# A minibinder against Regulation of enolase 1

The target was the bacterial protein Regulation of enolase 1.

Target sequence: MTQLVVPGLPDPLDASPGSTWQVDPADGRLRVTAAPLSDIFVDPGAGDGQVNSTTLLNAATLLTDAPEGDFQLSAHVEVEFAATFDAGVLLLWLDERYWAKLCFEYSPAGEAMVVSVVNREVADDANAFVVDRHDFWLRVSRIDNVFAFHASSDGETWVLVRVFGLERPGAALRIGFEAQSPMGDGCAVTFSQTRLRGVRLSDVRDGS

Starting binder sequence: MKEIREFVRWYAENVLGVKVDVIIIFKDGDEYNLYVDYKKPDDEKFKVFSKWAKDIKEILEKLKEEI

Every verdict on binding was computed from the interface of a predicted structure; nothing was measured.

## Step 1: Tyr35Arg/Trp52Tyr

The starting binder, the first reference, received Tyr35Arg/Trp52Tyr. Its Tyr35, on strand 2, hydrogen-bonded to target Ser153 and Thr157 and lay against Thr157, Trp158 and Val159. Its Trp52, on strand 3, rested on target Arg205 and bonded to that residue's backbone.

The variant was predicted to bind much worse. It had no reliable pose, so the loss could not be traced to either mutation.

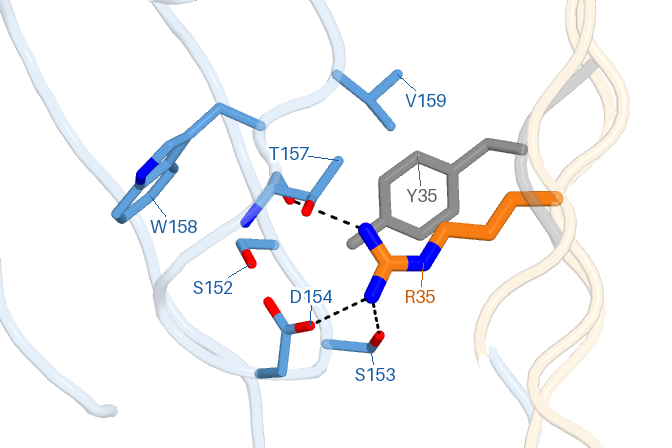
Tyr35Arg near target Ser153, Thr157, Trp158 and Val159, with the old side chain gray, the new one orange and target residues blue. Dashes in these pictures mark polar contacts in a single prediction; the description keeps to bonds found in a majority of the models.

## Step 2: Arg5Leu/Val48Ser

Arg5Leu/Val48Ser replaced a helix 1 arginine that grazed target Val130 and a strand 3 valine that leaned on target Thr157. The pair was computed to be unfavorable, and the binder's placement became uncertain. Serine may have given up a useful nonpolar contact, though neither mutation was tested alone.

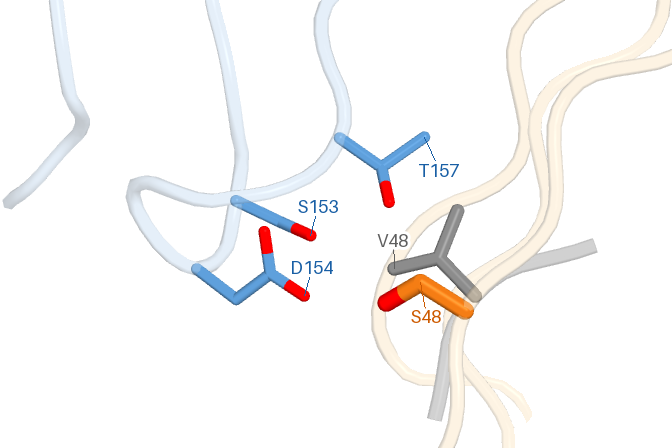
Val48Ser, superimposed on the reference pose, beside target Ser153, Asp154 and Thr157.

## Step 3: Tyr35Trp

Tyr35Trp changed only the tyrosine that bonded to target Ser153 and Thr157. Predicted binding was far worse, and no dependable complex emerged. An aromatic ring was apparently not enough: tryptophan is bulkier and lacks the hydroxyl that can both donate and accept hydrogen bonds.

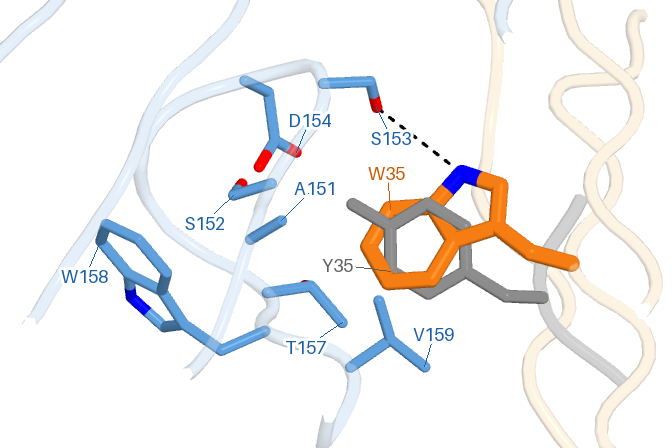
Tyr35Trp among target Ser152, Ser153, Thr157, Trp158 and Val159.

## Step 4: Asp21Asn/Val22Met

On strand 1, Asp21Asn/Val22Met altered an aspartate salt-bridged to target Arg133 and a valine nestled among target Arg133, Phe136 and Ser153. This combination was computed to be strongly unfavorable. No trustworthy pose showed why, but the lost charge, crowding by the longer methionine, or both could have been responsible.

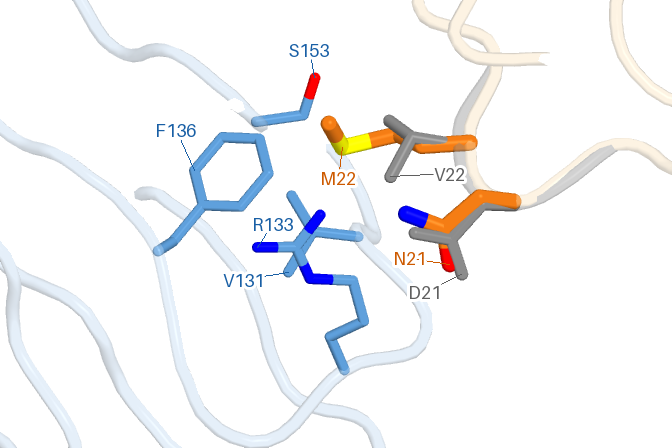
Asp21Asn/Val22Met, overlaid on the reference pose, with target Val131, Arg133, Phe136 and Ser153.

## Step 5: Phe26Gln

Phe26Gln exchanged a strand 1 ring that sat against target Leu160 and Val161 for an amide. The variant was predicted to bind better and became the reference. Gln26 touched target Val159 and hydrogen-bonded to the backbone of Leu160, suggesting that this target strand offered a polar partner that phenylalanine could not use.

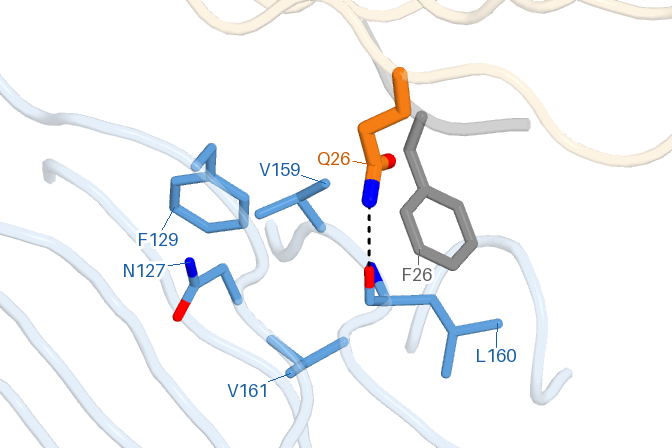
Phe26Gln with target Phe129, Val159, Leu160 and Val161.

## Step 6: Ile23Phe/Gln26Met

Ile23Phe/Gln26Met changed two strand 1 residues, one skimming target Val130 and the other bonded to the backbone of target Leu160. The computed effect was unfavorable. Phe23 still only brushed Val130, while Met26 lay against target Phe129 without the hydrogen bond. That missing bond was the likelier cause, in line with step 5.

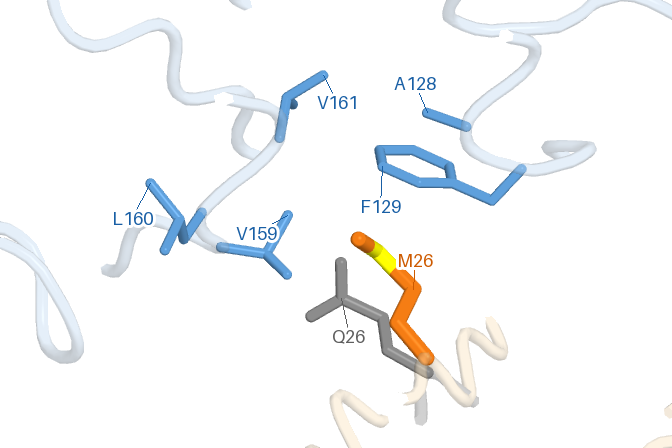
Gln26Met near target Phe129, Val159, Leu160 and Val161.

## Step 7: Arg9Lys/Val22Ile

Before Arg9Lys/Val22Ile, the binder's Arg9, on helix 1, formed a salt bridge with target Asp132, and its Val22 met target Arg133, Phe136 and Ser153. Binding was predicted to be worse. Lys9 found no lasting partner, and Ile22 kept only Phe136. Both swaps preserved chemical character, so reach or shape probably mattered at one or both sites.

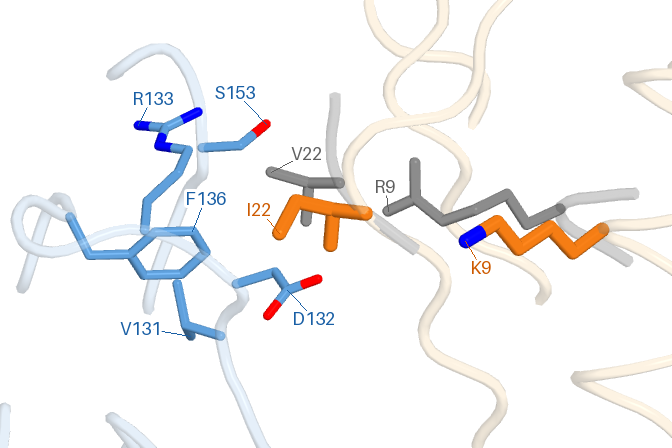
Arg9Lys/Val22Ile with target Asp132, Arg133, Phe136 and Ser153.

## Step 8: Val22Met/Asp37Gln

Val22Met/Asp37Gln altered the same valine along with a strand 2 aspartate that paired with target Arg133 and hydrogen-bonded to target Ser153. The variant was predicted to bind far worse and could not be placed with confidence. Like step 4, it combined Met22 with the loss of an acid near Arg133, leaving size and charge entangled as explanations.

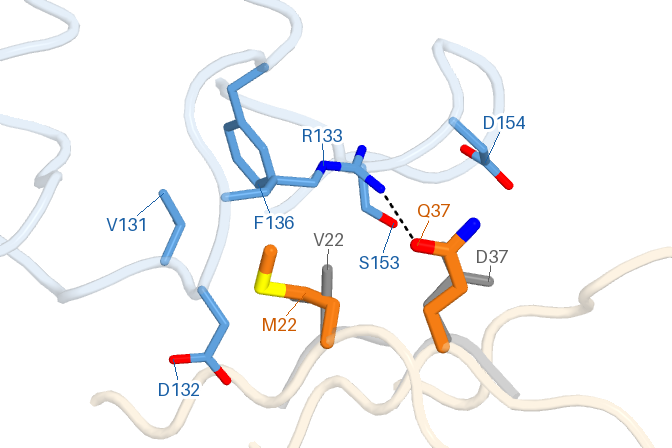
Val22Met/Asp37Gln beside target Arg133, Phe136, Ser153 and Asp154.

## Step 9: Phe46Pro/Ser50Asn

Phe46Pro/Ser50Asn replaced a loop phenylalanine with no stable target contact and a strand 3 serine that just reached target Thr157. Computed to be strongly favorable, both mutations entered the reference.

Asn50 hydrogen-bonded to the backbone of target Trp158, while Pro46 stayed out of steady contact. Binder Gln26 now met target Phe129, and binder Trp52 regained its starting bond to the target's Arg205 backbone. Asparagine's longer reach plausibly helped, although proline may also have stiffened the loop.

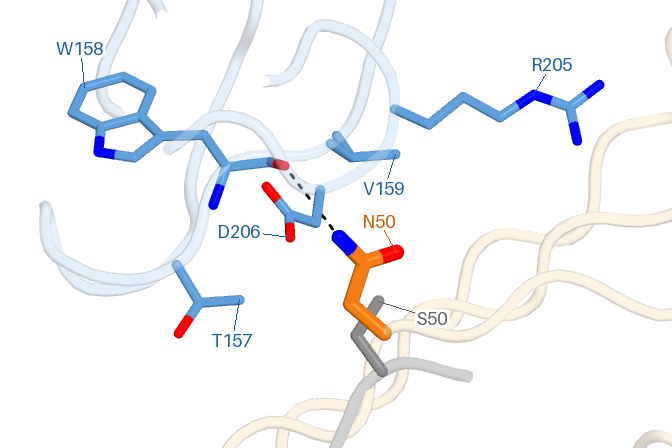
Ser50Asn with target Thr157, Trp158, Val159 and Arg205.

## Step 10: Arg9Ile/Asn33Tyr

Arg9Ile/Asn33Tyr changed the partner of target Asp132 and a strand 2 asparagine in glancing contact with target Val159. The prediction was for much worse binding, with no credible pose. Isoleucine cannot form a salt bridge, and tyrosine might have been too large for its site; either could have contributed.

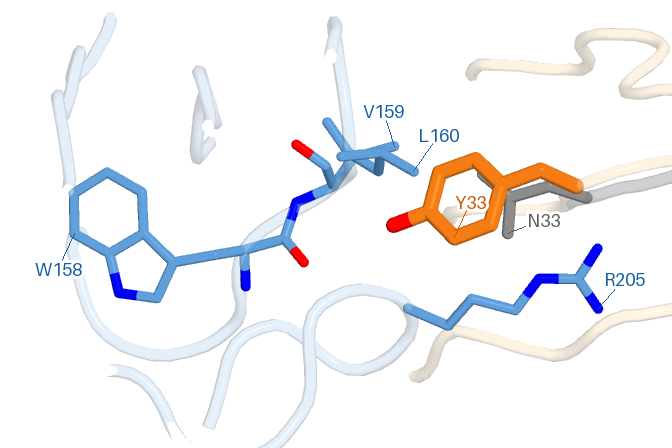
Asn33Tyr, placed on the reference pose, near target Trp158, Val159, Leu160 and Arg205.

## Step 11: Ile25Phe/Asn33Leu

Ile25Phe/Asn33Leu involved a strand 1 isoleucine with no persistent target contact and, again, the asparagine beside target Val159. Together they were computed to be highly unfavorable.

Leu33 settled against Val159 and Phe25 gained no steady partner. Meanwhile, binder Gln26 lost its bond to target Leu160, and binder Tyr35 its contact with target Trp158. The new side chains may have nudged the binder's strands out of position.

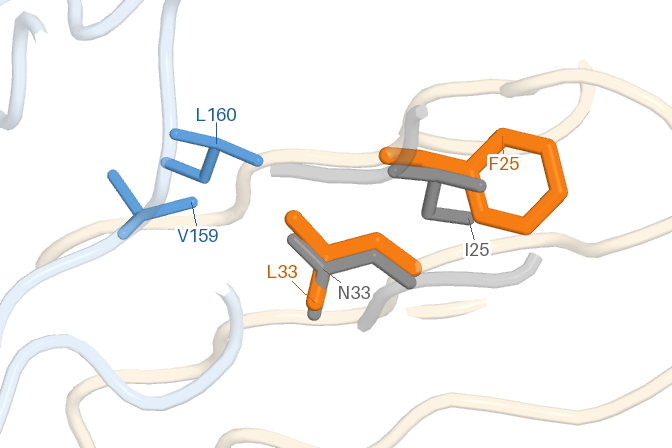
Ile25Phe/Asn33Leu with target Val159 and Leu160.

## Step 12: Asp28Gln/Asn50Tyr

Asp28Gln/Asn50Tyr replaced a strand 1 aspartate that scarcely met target Arg205 and the asparagine bonded to the backbone of target Trp158. This design was predicted to bind better and took over as the reference.

Gln28 lay against target Leu160 and bonded to its backbone. Tyr50 spread across target Thr157, Trp158, Val159, Arg205 and Asp206, hydrogen-bonding to the backbones of Leu160 and Arg205. Binder Trp52 also reached Leu160, while binder Tyr35 left Trp158. The broader packing and new bonds probably outweighed the losses, though each mutation's share was unresolved.

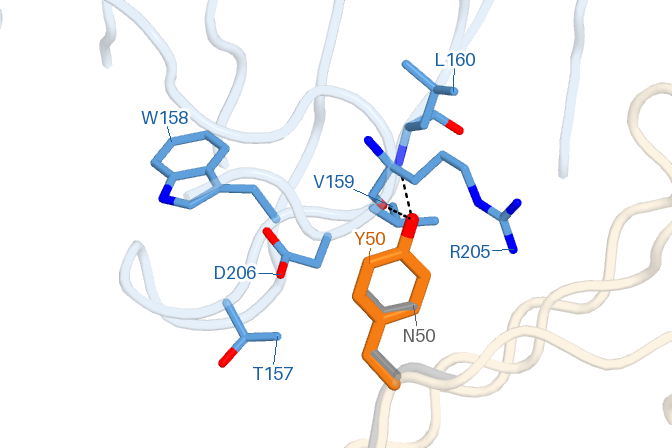
Asn50Tyr among target Thr157, Trp158, Val159, Leu160, Arg205 and Asp206.

## Step 13: Arg9Pro/Glu31Asp

Arg9Pro/Glu31Asp concerned two salt bridges, from helix 1 to target Asp132 and from strand 2 to target Arg205. The change was computed to be unfavorable. Asp31 kept its bridge, but Pro9 had no steady contact, and binder Val22 slipped off target Arg133. Proline was the more plausible culprit, since it removes the charge and tends to distort helices.

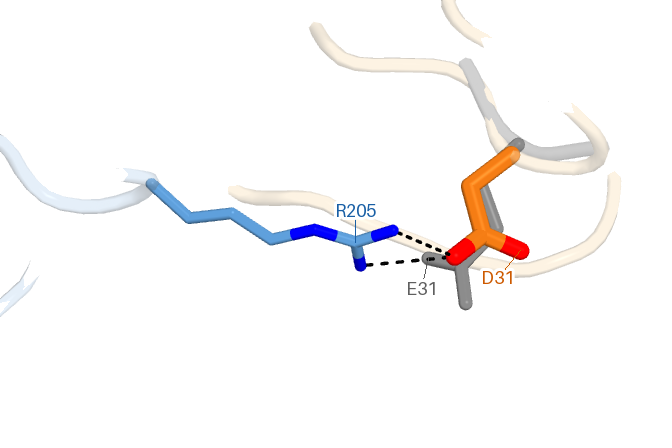
Glu31Asp beside target Arg205.

## Step 14: Tyr35Ile

Tyr35Ile replaced a tyrosine that by now hydrogen-bonded to target Ser152, Ser153 and Thr157 and also rested on Val159. Much worse binding was predicted, and the pose was unreliable. Taken with step 3, this suggested that hydrophobic bulk could not substitute for a ring holding a hydroxyl at that distance.

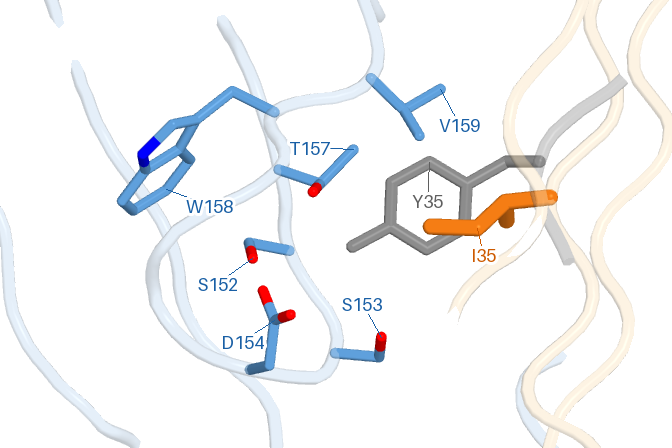
Tyr35Ile with target Ser152, Ser153, Thr157 and Val159.

## Step 15: Ile24Ser

Ile24Ser put a small polar residue on strand 1, where isoleucine had pressed against target Phe129. This single mutation was computed to be very unfavorable, leaving no well-defined complex. Isoleucine probably supplied important hydrophobic cover for the ring, and its branched side chain may also have supported the strand.

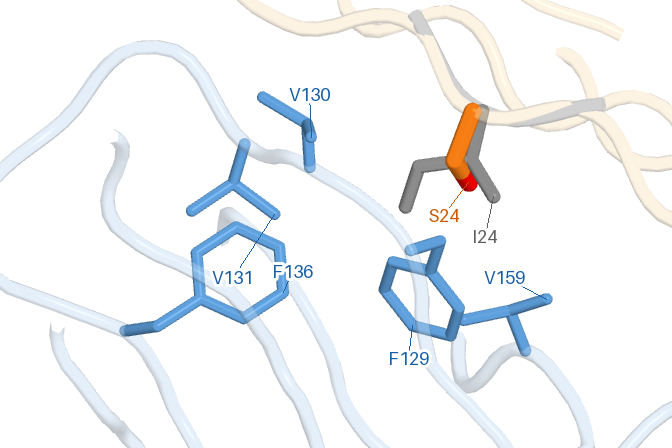
Ile24Ser, superimposed on the reference pose, near target Phe129, Val131, Phe136 and Val159.

## Step 16: Gln26Phe/Gln28Val

Gln26Phe/Gln28Val exchanged both glutamines that bonded to the backbone of target Leu160 for nonpolar residues. The variant was predicted to bind far worse.

Phe26 rested on target Val159, and Val28 made no lasting contact. Binder Trp52 gained target Asp206 but lost Leu160 and its bond to the Arg205 backbone. As in steps 5 and 6, this stretch of the target seemed to prefer hydrogen-bonding partners.

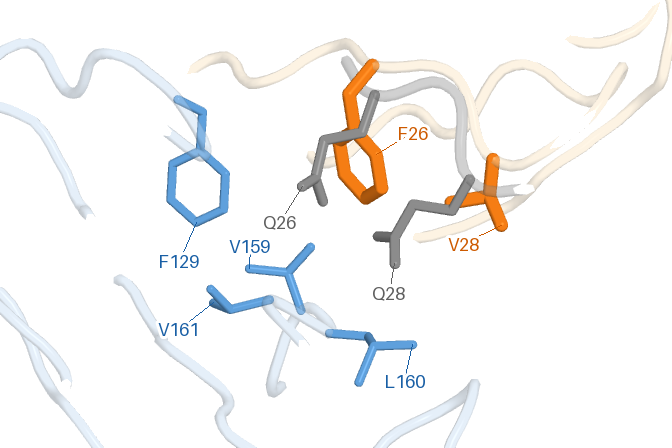
Gln26Phe/Gln28Val with target Phe129, Val159, Leu160 and Val161.

## The final design

The best design was the reference from step 12, carrying Phe26Gln/Asp28Gln/Phe46Pro/Ser50Tyr relative to the start. It was predicted to bind far better than the starting binder, and its interface was modelled with confidence.

Final binder sequence: MKEIREFVRWYAENVLGVKVDVIIIQKQGDEYNLYVDYKKPDDEKPKVFYKWAKDIKEILEKLKEEI

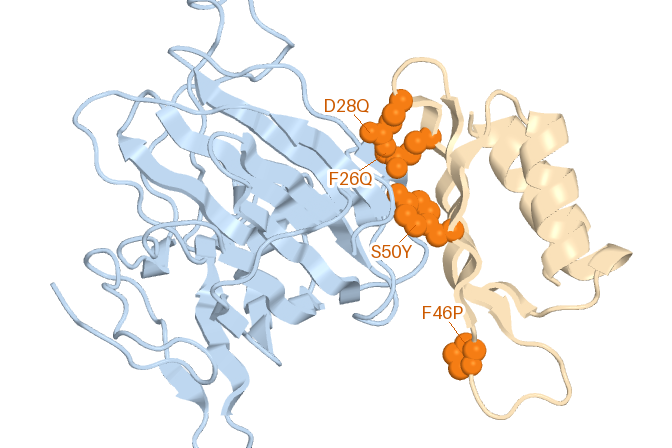
The final complex, with the target pale blue, the binder pale orange and side chains that differ from the start as orange spheres.

## What this target wanted from a binder

The predictions favored side chains that combined packing with hydrogen bonds to the target's backbone. On the binder, that meant Tyr35 facing target Ser153 and Thr157, Gln26 and Gln28 facing target Leu160, and Tyr50 spanning target Leu160 and Arg205, with binder Trp52 alongside. They also favored branched hydrophobic residues on binder strand 1: Ile24 against target Phe129 and, less certainly, Val22 against target Phe136.

The best model retained salt bridges from binder Arg9, Asp21 and Glu31 to target Asp132, Arg133 and Arg205, respectively, although those positions, like binder Pro46, were only tested alongside other mutations.

The predictions argued most directly against replacing binder Tyr35, even with tryptophan, making position 24 small and polar, or putting a nonpolar residue at 26. Paired mutations also cautioned against enlarging binder Val22, placing leucine or tyrosine at 33, or giving up Arg9.